A lone tryptophan, surrounded by aromatic and aliphatic side chains, marks the binding site on the target, a peptidylprolyl isomerase from Clupeocephala. The binder is a nanobody (VHH). All structures and binding outcomes described here are computed predictions, not laboratory measurements.

Target sequence: MGVEIETITPGDGRTFPKKGQTCVVHYVGSLTDGRKFDSSRDRDKPFRFKIGKQEVIRGWEEGVVQMSVGQRAKLTCSPDYAYGNKGHPGIIPPNATLIFDVELLGLE

Starting binder sequence: QLQLVESGGGLVQAGGSMRLSCAASGSTLFSLSGWHRQAPGKQRELVAAIFGGATYIDDSVKGRFTISRDNTKNTVYLQMNSLKVEDTAVYYCARSQSFFSLKQYWGQGTQVTVSS

The predicted pose of the binder on its target:
């Protein structure tokens, strides 16, 4: 339940996000059936968000805060940590588990 | 700094067509874009959305409305055909950098009035 983190590439192991910092990431998002629904890598433009400010779903808030700079990880977000039983009309079905390949490029 | 600029609204007779545009200032790219509308005395409702290559059209306007996107202009469009008086509303553009971002950007709205 919640968010599972599976390291693909280790980070520096010492530089972790602190509340209020801007995380700079690349991500690929998919459903459990493997269908990709979004990718910052395809746009060649990193995504930026402030950690601890509820700018992203709970799975990202709790998952990315545990990553160190340079780390690339697979985040598996349970529905409770994503869009729950409502989903997102036309995009994410109700009770969907979301999978993200996230690389923490830096902090600002 | 970042603003969404809606255009294309106005007065149109029933049966007519209208195209709304929503351009974003700056270089921010949005993977999720949508149009909402709010008729007098009603709650705001999602009418159409586009995410990646997929689209959503609400059943109430299916077959009449189409959403499309031009990433080179950072603009999303709502094509409205066969307009009915009940389509009269303020139409709002809402955009997010991703579906998992809770930060949404909204335009100020554009009035669409359909007369019989």
């Amino acid at each position: 339940m919640g968010v599972e983190i599976e390291t693909i590439t280790p980070g520096d192991g010492r530089t972790f996000p602190k509340k209020g910092q801007t995380c700079v990431v690349h991500y690929v998002g998919s459903l459990t059936d493997g269908r990709k629904f979004d990718s910052s890598r395809d746009r060649d433009k990193p995504f930026r968000f402030k950690i601890g400010k509820q700018e992203v779903i709970r799975g990202w808030e709790e998952g990315v805060v545990q990553m160190s700079v340079g780390q690339r990880a697979k985040l598996t977000c349970s529905p409770d940590y994503a869009y729950g039983n409502k989903g997102h009309p036309g995009i994410i079905p109700p009770n969907a588990t979301l999978i993200f390949d996230v690389e923490l490029l830096g902090l600002e | 700094q970042l603003q969404l600029v809606e255009s294309g609204g106005g007065l149109v007779q029933a049966g007519g067509s209208m195209r709304l545009s929503c351009a974003a200032s700056g270089s921010t790219l949005f993977s999720l874009s949508g149009w909402h509308r709010q008729a007098p005395g009603k709650q705001r409702e999602l009418v159409a959305a586009i995410f990646g290559g997929a689209t959503y059209i609400d059943d109430s306007v299916k077959g009449r409305f189409t959403i499309s996107r031009d990433n080179t202009k950072n603009t999303v469009y709502l094509q409205m055909n066969s307009l009915k008086v009940e389509d009269t509303a303020v139409y709002y553009c809402a955009r997010s950098q991703s579906f998992f971002s809770l930060k949404q950007y909204w335009g100020q709205g554009t009035q669409v009035t359909v007369s019989s």

Numbering runs sequentially along each chain and follows no antibody scheme. All edits are in the binder, whose antigen-binding loops are CDR1, CDR2 and CDR3. Each mutant is built on the running best, initially the starting design, and its edits are kept only where stated.

## Mutant 1

Ser101Lys replaces a CDR3 serine that touches target Phe47 and hydrogen-bonds to the backbone of target Glu55. Should this edit be made, recognition of the target is predicted to deteriorate. The lysine cannot be placed reliably; it may be too long for this position.

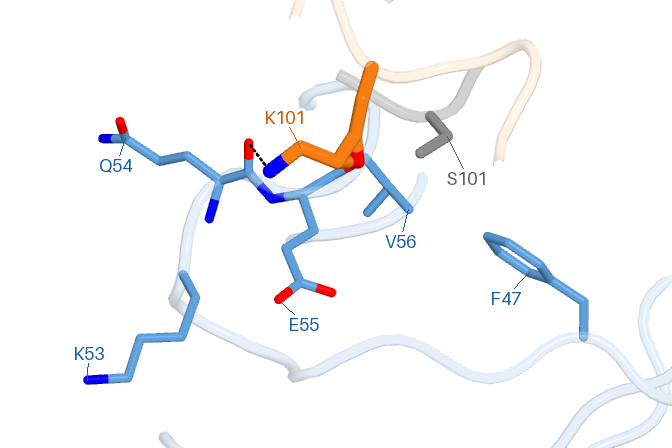
Ser101Lys is shown with the old side chain in gray, the new one in orange, and target residues including Phe47 and Glu55 in blue. In every panel, a dashed line is a polar contact in that particular model; the discussion ignores those that don't recur across predictions.

## Mutant 2

Leu29Asp + Phe51Leu changes a CDR1 leucine resting on target Arg43 and a CDR2 phenylalanine contacting target Phe37, Asp38 and Ile91. With these edits, the binder likely ranks above the running best, and both are kept. Asp29 forms a salt bridge with target Arg43 and touches target Lys45, while Leu51 retains the phenylalanine's partners. Charge pairing plausibly helps, although neither edit is tested alone.

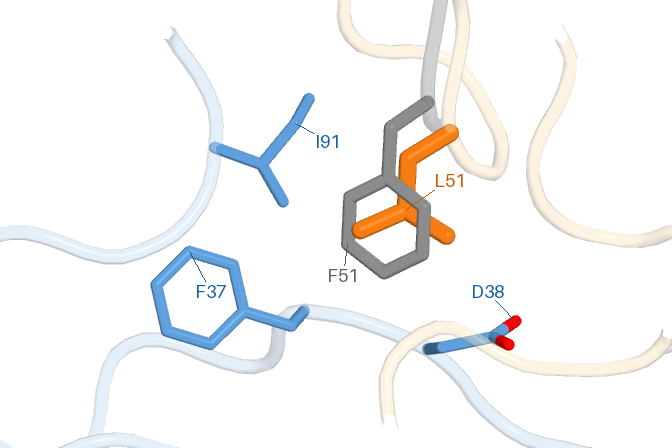
Phe51Leu is shown with target Phe37, Asp38 and Ile91.

## Mutant 3

Asp29Thr + Phe100Leu alters that salt-bridging aspartate and a CDR3 phenylalanine seated in a pocket of target Tyr27, Phe47, Val56, Ile57, Trp60 and the target's own Phe100. In the prediction, this set underperforms the running best. Thr29 only grazes target Lys45, and Leu100 loses target Phe47 and Val56. The missing charge, the emptier pocket or both may be responsible.

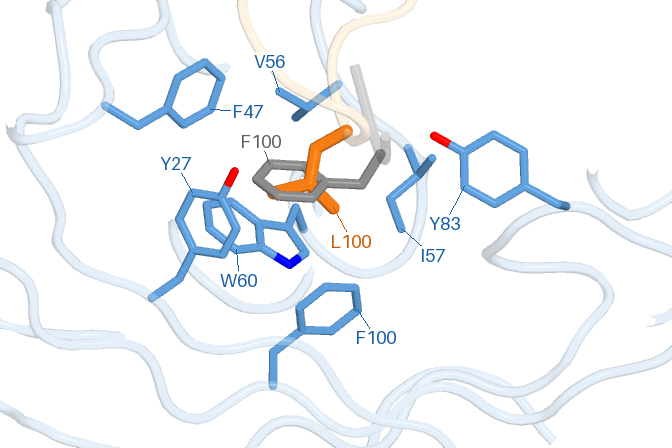
Phe100Leu is shown with target Tyr27, Phe47, Val56 and Trp60.

## Mutant 4

Ser98Pro replaces a CDR3 serine lying against target Phe47. Carrying it, the binder is expected to attach far less firmly. No dependable placement emerges for the proline, whose ring restricts the backbone and may distort the loop.

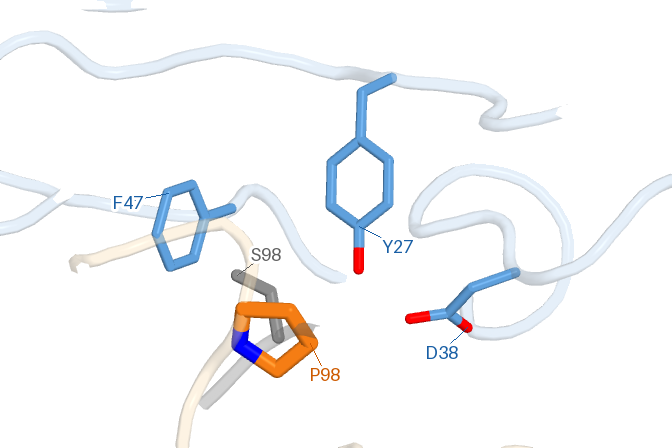
Ser98Pro is laid onto the earlier design's pose beside target Tyr27, Asp38 and Phe47.

## Mutant 5

Leu32Ile + Ser101Phe changes a CDR1 leucine touching target His88 and Ile91, and the serine bonded to the backbone of target Glu55. Should both edits be made, predicted recognition weakens. Neither new residue has a well-defined position. Phenylalanine cannot supply the serine's side-chain hydrogen bond, but the isoleucine may also contribute.

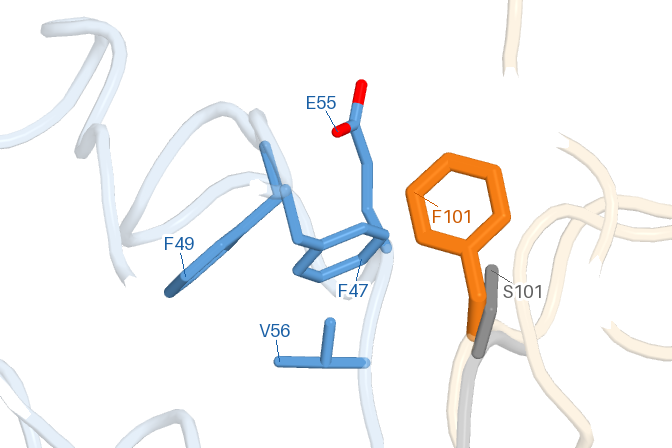
Ser101Phe is shown with target Phe47, Phe49, Glu55 and Val56.

## Mutant 6

Phe100Asn replaces the binder's pocket residue, which also shares a backbone hydrogen bond with target Ile57. With this edit, the binder likely ranks below the running best. Asn100 keeps that bond but loses target Tyr27, Phe47 and Val56. A small polar amide is probably a poor match for this hydrophobic cavity.

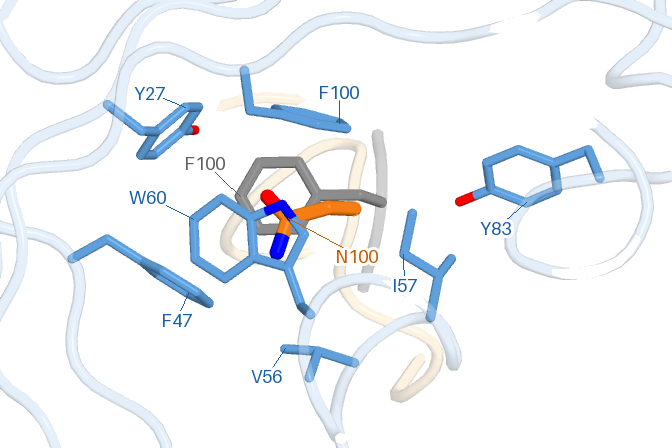
Phe100Asn is shown with target Tyr27, Phe47, Ile57 and Trp60.

## Mutant 7

Leu32Phe + Ala54Leu + Phe100Ile changes the leucine beside target His88 and Ile91, a CDR2 alanine without a stable contact, and the pocket residue. This set is predicted to outperform the running best and is carried forward. Phe32 keeps both neighbors, Leu54 reaches target Phe37, and Ile100 retains the pocket contacts except target Tyr27, which now hydrogen-bonds to binder Ser98. Broader hydrophobic coverage may explain the gain, though no single edit can be credited.

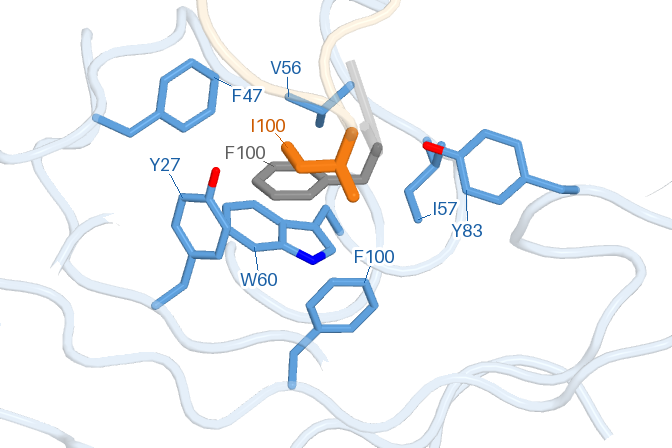
Phe100Ile is shown with target Phe47, Val56, Ile57 and Trp60.

## Mutant 8

Ser31Glu + Ile100Val + Leu102Val alters a CDR1 serine touching target Arg43, the pocket isoleucine, and a CDR3 leucine running along target Glu55, Val56 and Ile57. Carrying these edits, the binder is expected to attach less firmly. Glu31 forms salt bridges with target Arg43 and Lys45, and Val102 keeps the leucine's contacts, but Val100 no longer packs against target Val56 and Ile57. An underfilled pocket may outweigh the added charge pairs.

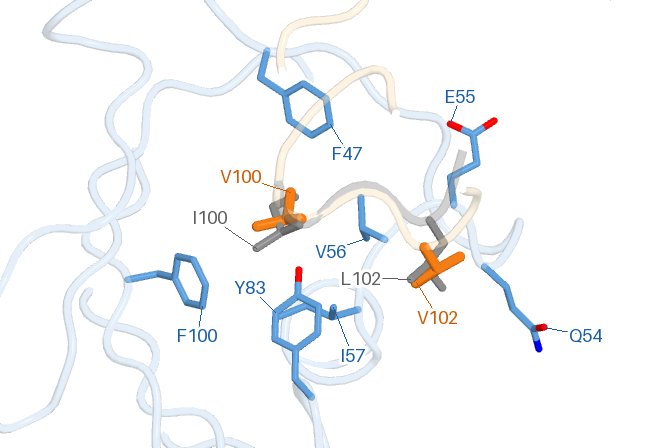
Ile100Val + Leu102Val is shown with target Phe47, Glu55, Val56 and Ile57.

## Mutant 9

Ser98Val + Phe99His + Leu102Ile changes three CDR3 residues: the serine bonded to target Tyr27, a phenylalanine among target Phe37, Tyr83, His88, Ile91 and Ile92, and the leucine beside target Val56. Should these edits be made, recognition is predicted to deteriorate sharply. None of the new residues is placed with confidence, so contacts cannot explain the result.

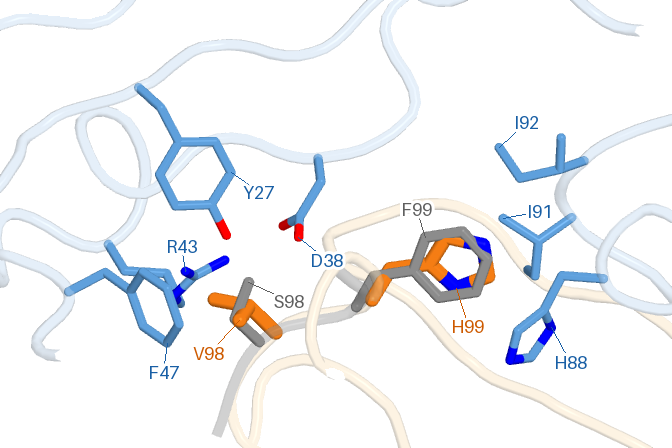
Ser98Val + Phe99His is shown with target Tyr27, Phe47, His88 and Ile91.

## Mutant 10

Ser98Tyr + Phe99Ser replaces the same serine, next to target Tyr27 and Phe47, and the phenylalanine in the hydrophobic patch around target Ile91. With this pair, the binder likely ranks far below the running best. The positions of both new residues are uncertain. Crowding at 98 and an emptied patch at 99 are possible causes.

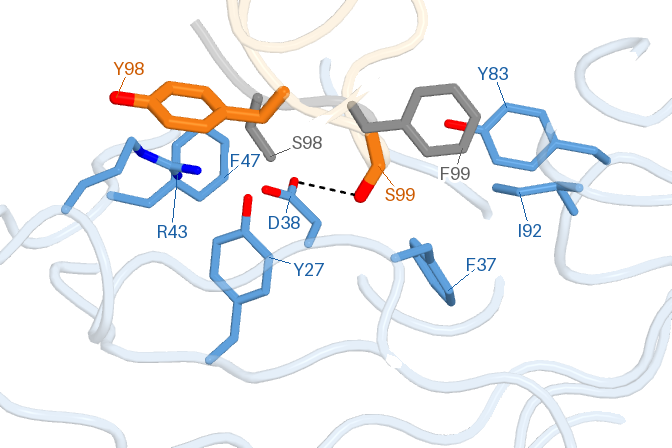
Ser98Tyr + Phe99Ser is shown with target Tyr27, Phe37, Phe47 and Tyr83.

## Mutant 11

Ser31Pro + Phe99Leu + Lys103Glu alters the serine on target Arg43, that same phenylalanine, and a CDR3 lysine salt-bridged to target Glu55. As modelled, this set underperforms the running best by a wide margin. Pro31 still touches target Arg43, Leu99 keeps its backbone bonds but loses packing against target Tyr83, and Glu103 sits close to target Glu55. Repulsion between the two glutamates and reduced aromatic packing may both contribute.

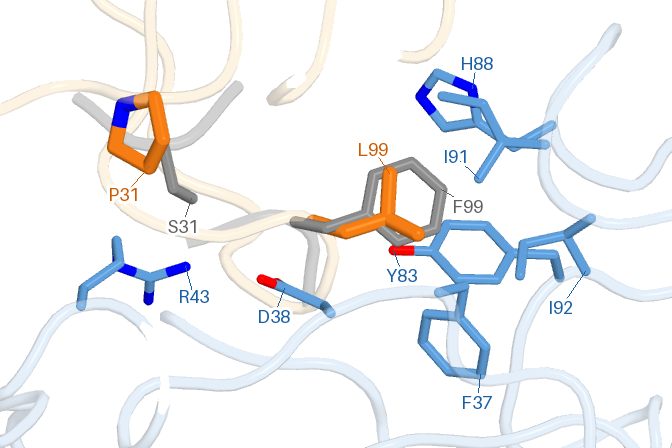
Ser31Pro + Phe99Leu is shown with target Phe37, Arg43, Tyr83 and Ile91.

## Mutant 12

Ile100Pro replaces the isoleucine contacting target Phe47, Val56, Ile57, Trp60 and Phe100. Carrying proline, the binder is expected to attach less firmly. Pro100 keeps the backbone bond and meets target Tyr27, but loses packing against target Phe47, Val56 and Ile57. Its compact ring probably leaves that side of the pocket unfilled.

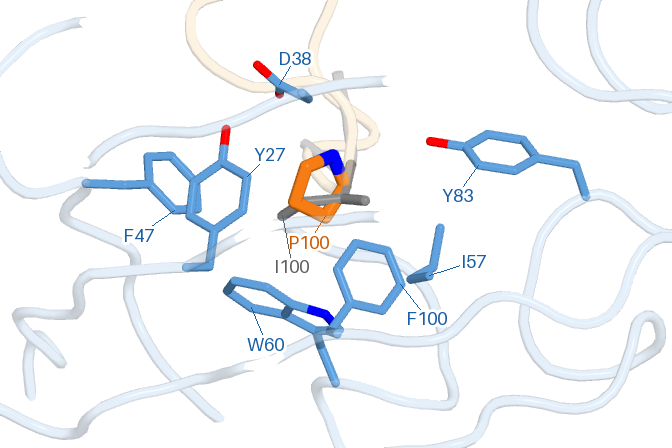
Ile100Pro is shown with target Tyr27, Phe47, Ile57 and Trp60.

## Mutant 13

Phe32Tyr adds a hydroxyl to the CDR1 ring lying against target His88 and Ile91. Should this edit be made, predicted recognition improves, and the mutant becomes the running best. Tyr32 preserves both contacts and adds a hydrogen bond to target His88, the likely source of the gain.

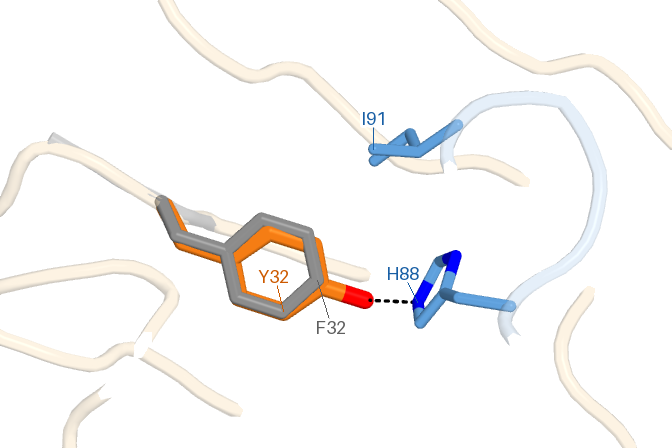
Phe32Tyr is shown with target His88 and Ile91.

## Mutant 14

Ala49His + Ser98Met + Ser101His changes a CDR2 alanine grazing target His88 and the serines bonded to target Tyr27 and Glu55. With these edits, the binder likely ranks far below the running best. His49 contacts target His88, Pro89 and Ile91 and bonds to the proline's backbone. Met98 and His101 both touch target Phe47, but the serines' hydrogen bonds disappear, as does that of binder Tyr32. The added packing apparently fails to compensate.

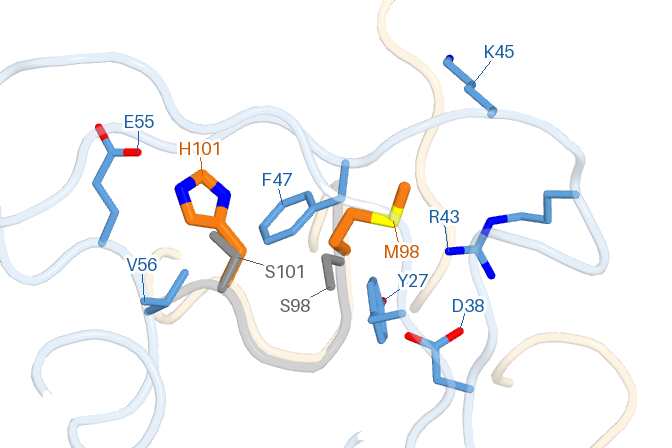
Ser98Met + Ser101His is shown with target Tyr27, Arg43, Phe47 and Glu55.

## Mutant 15

Leu51Arg + Leu54Met + Ser101Arg replaces the leucine on target Asp38 and Ile91, the leucine on target Phe37, and the serine bonded to target Glu55. This set is predicted to underperform the running best substantially. Arg51 bonds to the backbone of target Phe37, and Arg101 forms a salt bridge with target Glu55, but Met54 merely brushes target Lys36. Binder Tyr32, Ile100 and Lys103 also lose contacts, suggesting that the longer side chains unsettle the interface.

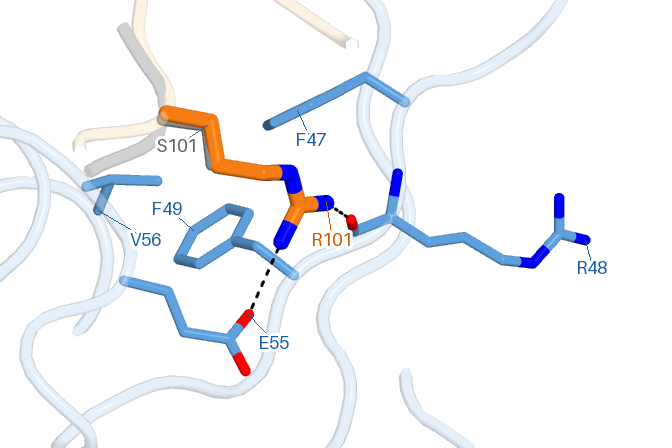
Ser101Arg is shown with target Phe47, Arg48 and Glu55.

## Mutant 16

Leu102Arg replaces the leucine that lies along target Glu55, Val56 and Ile57 and pairs with the glutamate's backbone. Carrying arginine, the binder is expected to attach about as firmly, and the edit is not kept. Arg102 retains the backbone pairing and trades contact with target Ile57 for a hydrogen bond to the backbone of target Val56. The main chain may matter most here.

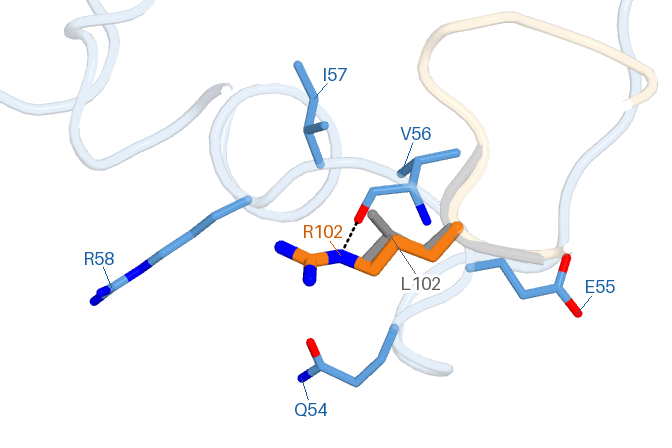
Leu102Arg is shown with target Glu55, Val56 and Ile57.

## Mutant 17

Tyr56Phe removes the hydroxyl from a CDR2 ring resting on target Pro89 and Gly90. Should this edit be made, predicted recognition continues essentially unaltered, so the tyrosine stays. Phe56 makes the same contacts, implying that the hydroxyl adds little.

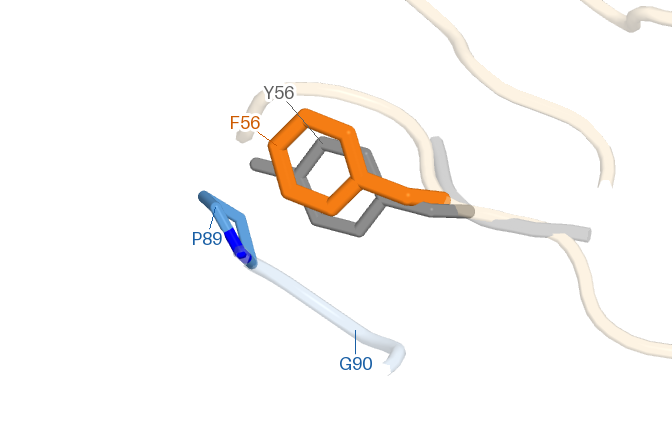
Tyr56Phe is shown with target Pro89 and Gly90.

## Mutant 18

Leu51Tyr replaces the CDR2 leucine touching target Asp38 and Ile91. With this edit, the binder likely ranks far below the running best. Tyr51 keeps only target Ile91, while binder Tyr32 loses its hydrogen bond and binder Leu54 leaves target Phe37. Phenylalanine fits here in the starting design, so the difficulty may lie in the hydroxyl or in crowding with residues enlarged since.

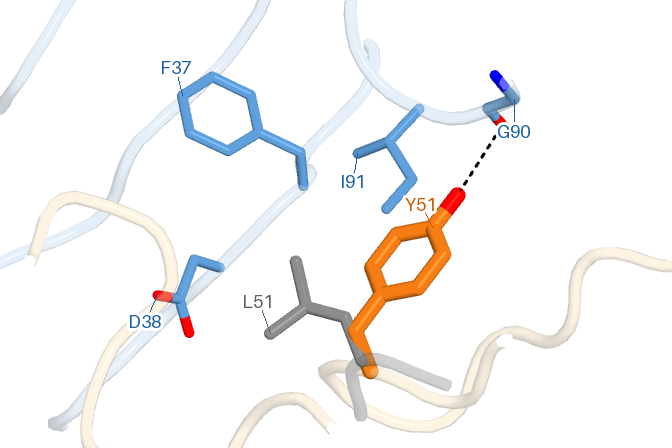
Leu51Tyr is shown with target Phe37, Asp38, Gly90 and Ile91.

## Final design and target preferences

The overall best is mutant 13, which carries Leu29Asp + Leu32Tyr + Phe51Leu + Ala54Leu + Phe100Ile relative to the start. It is predicted to be a far better binder than the starting design, with moderate confidence in its interface.

Final binder sequence: QLQLVESGGGLVQAGGSMRLSCAASGSTDFSYSGWHRQAPGKQRELVAAILGGLTYIDDSVKGRFTISRDNTKNTVYLQMNSLKVEDTAVYYCARSQSFISLKQYWGQGTQVTVSS

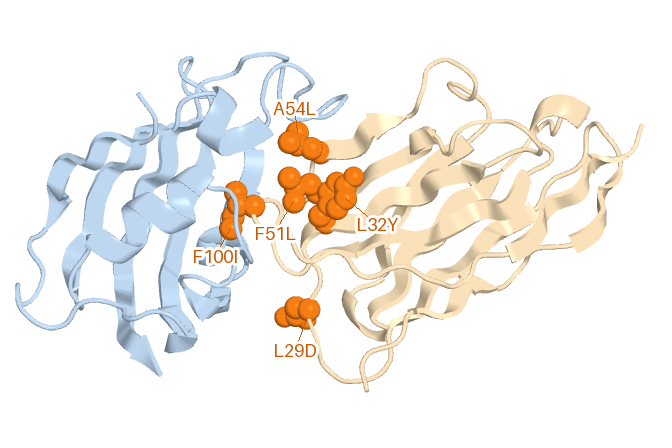
The final complex is shown with the target in pale blue, the binder in pale orange, and side chains that differ from the start as orange spheres.

The predictions favor an interface centered on binder CDR3. Position 100 suits a hydrophobic side chain, such as isoleucine or phenylalanine, that reaches target Phe47 and Val56 as well as Trp60. Phenylalanine is favored at 99, small hydrogen-bonding serines at 98 and 101, and lysine at 103 opposite target Glu55, although 99 and 103 are changed only alongside other edits.

Around this core, the predictions favor binder Tyr32 bonded to target His88 and, on evidence from combined edits, Asp29 near target Arg43 and Lys45 (its final salt-bridge partner) and leucines at 51 and 54. Binder position 102 tolerates arginine, and 56 tolerates phenylalanine. The predictions disfavor small or polar residues at 100, proline at 98, bulky replacements for either serine, tyrosine at 51 and probably negative charge at 103. New salt bridges bring no predicted net gain in the mutants that also give up pocket contacts.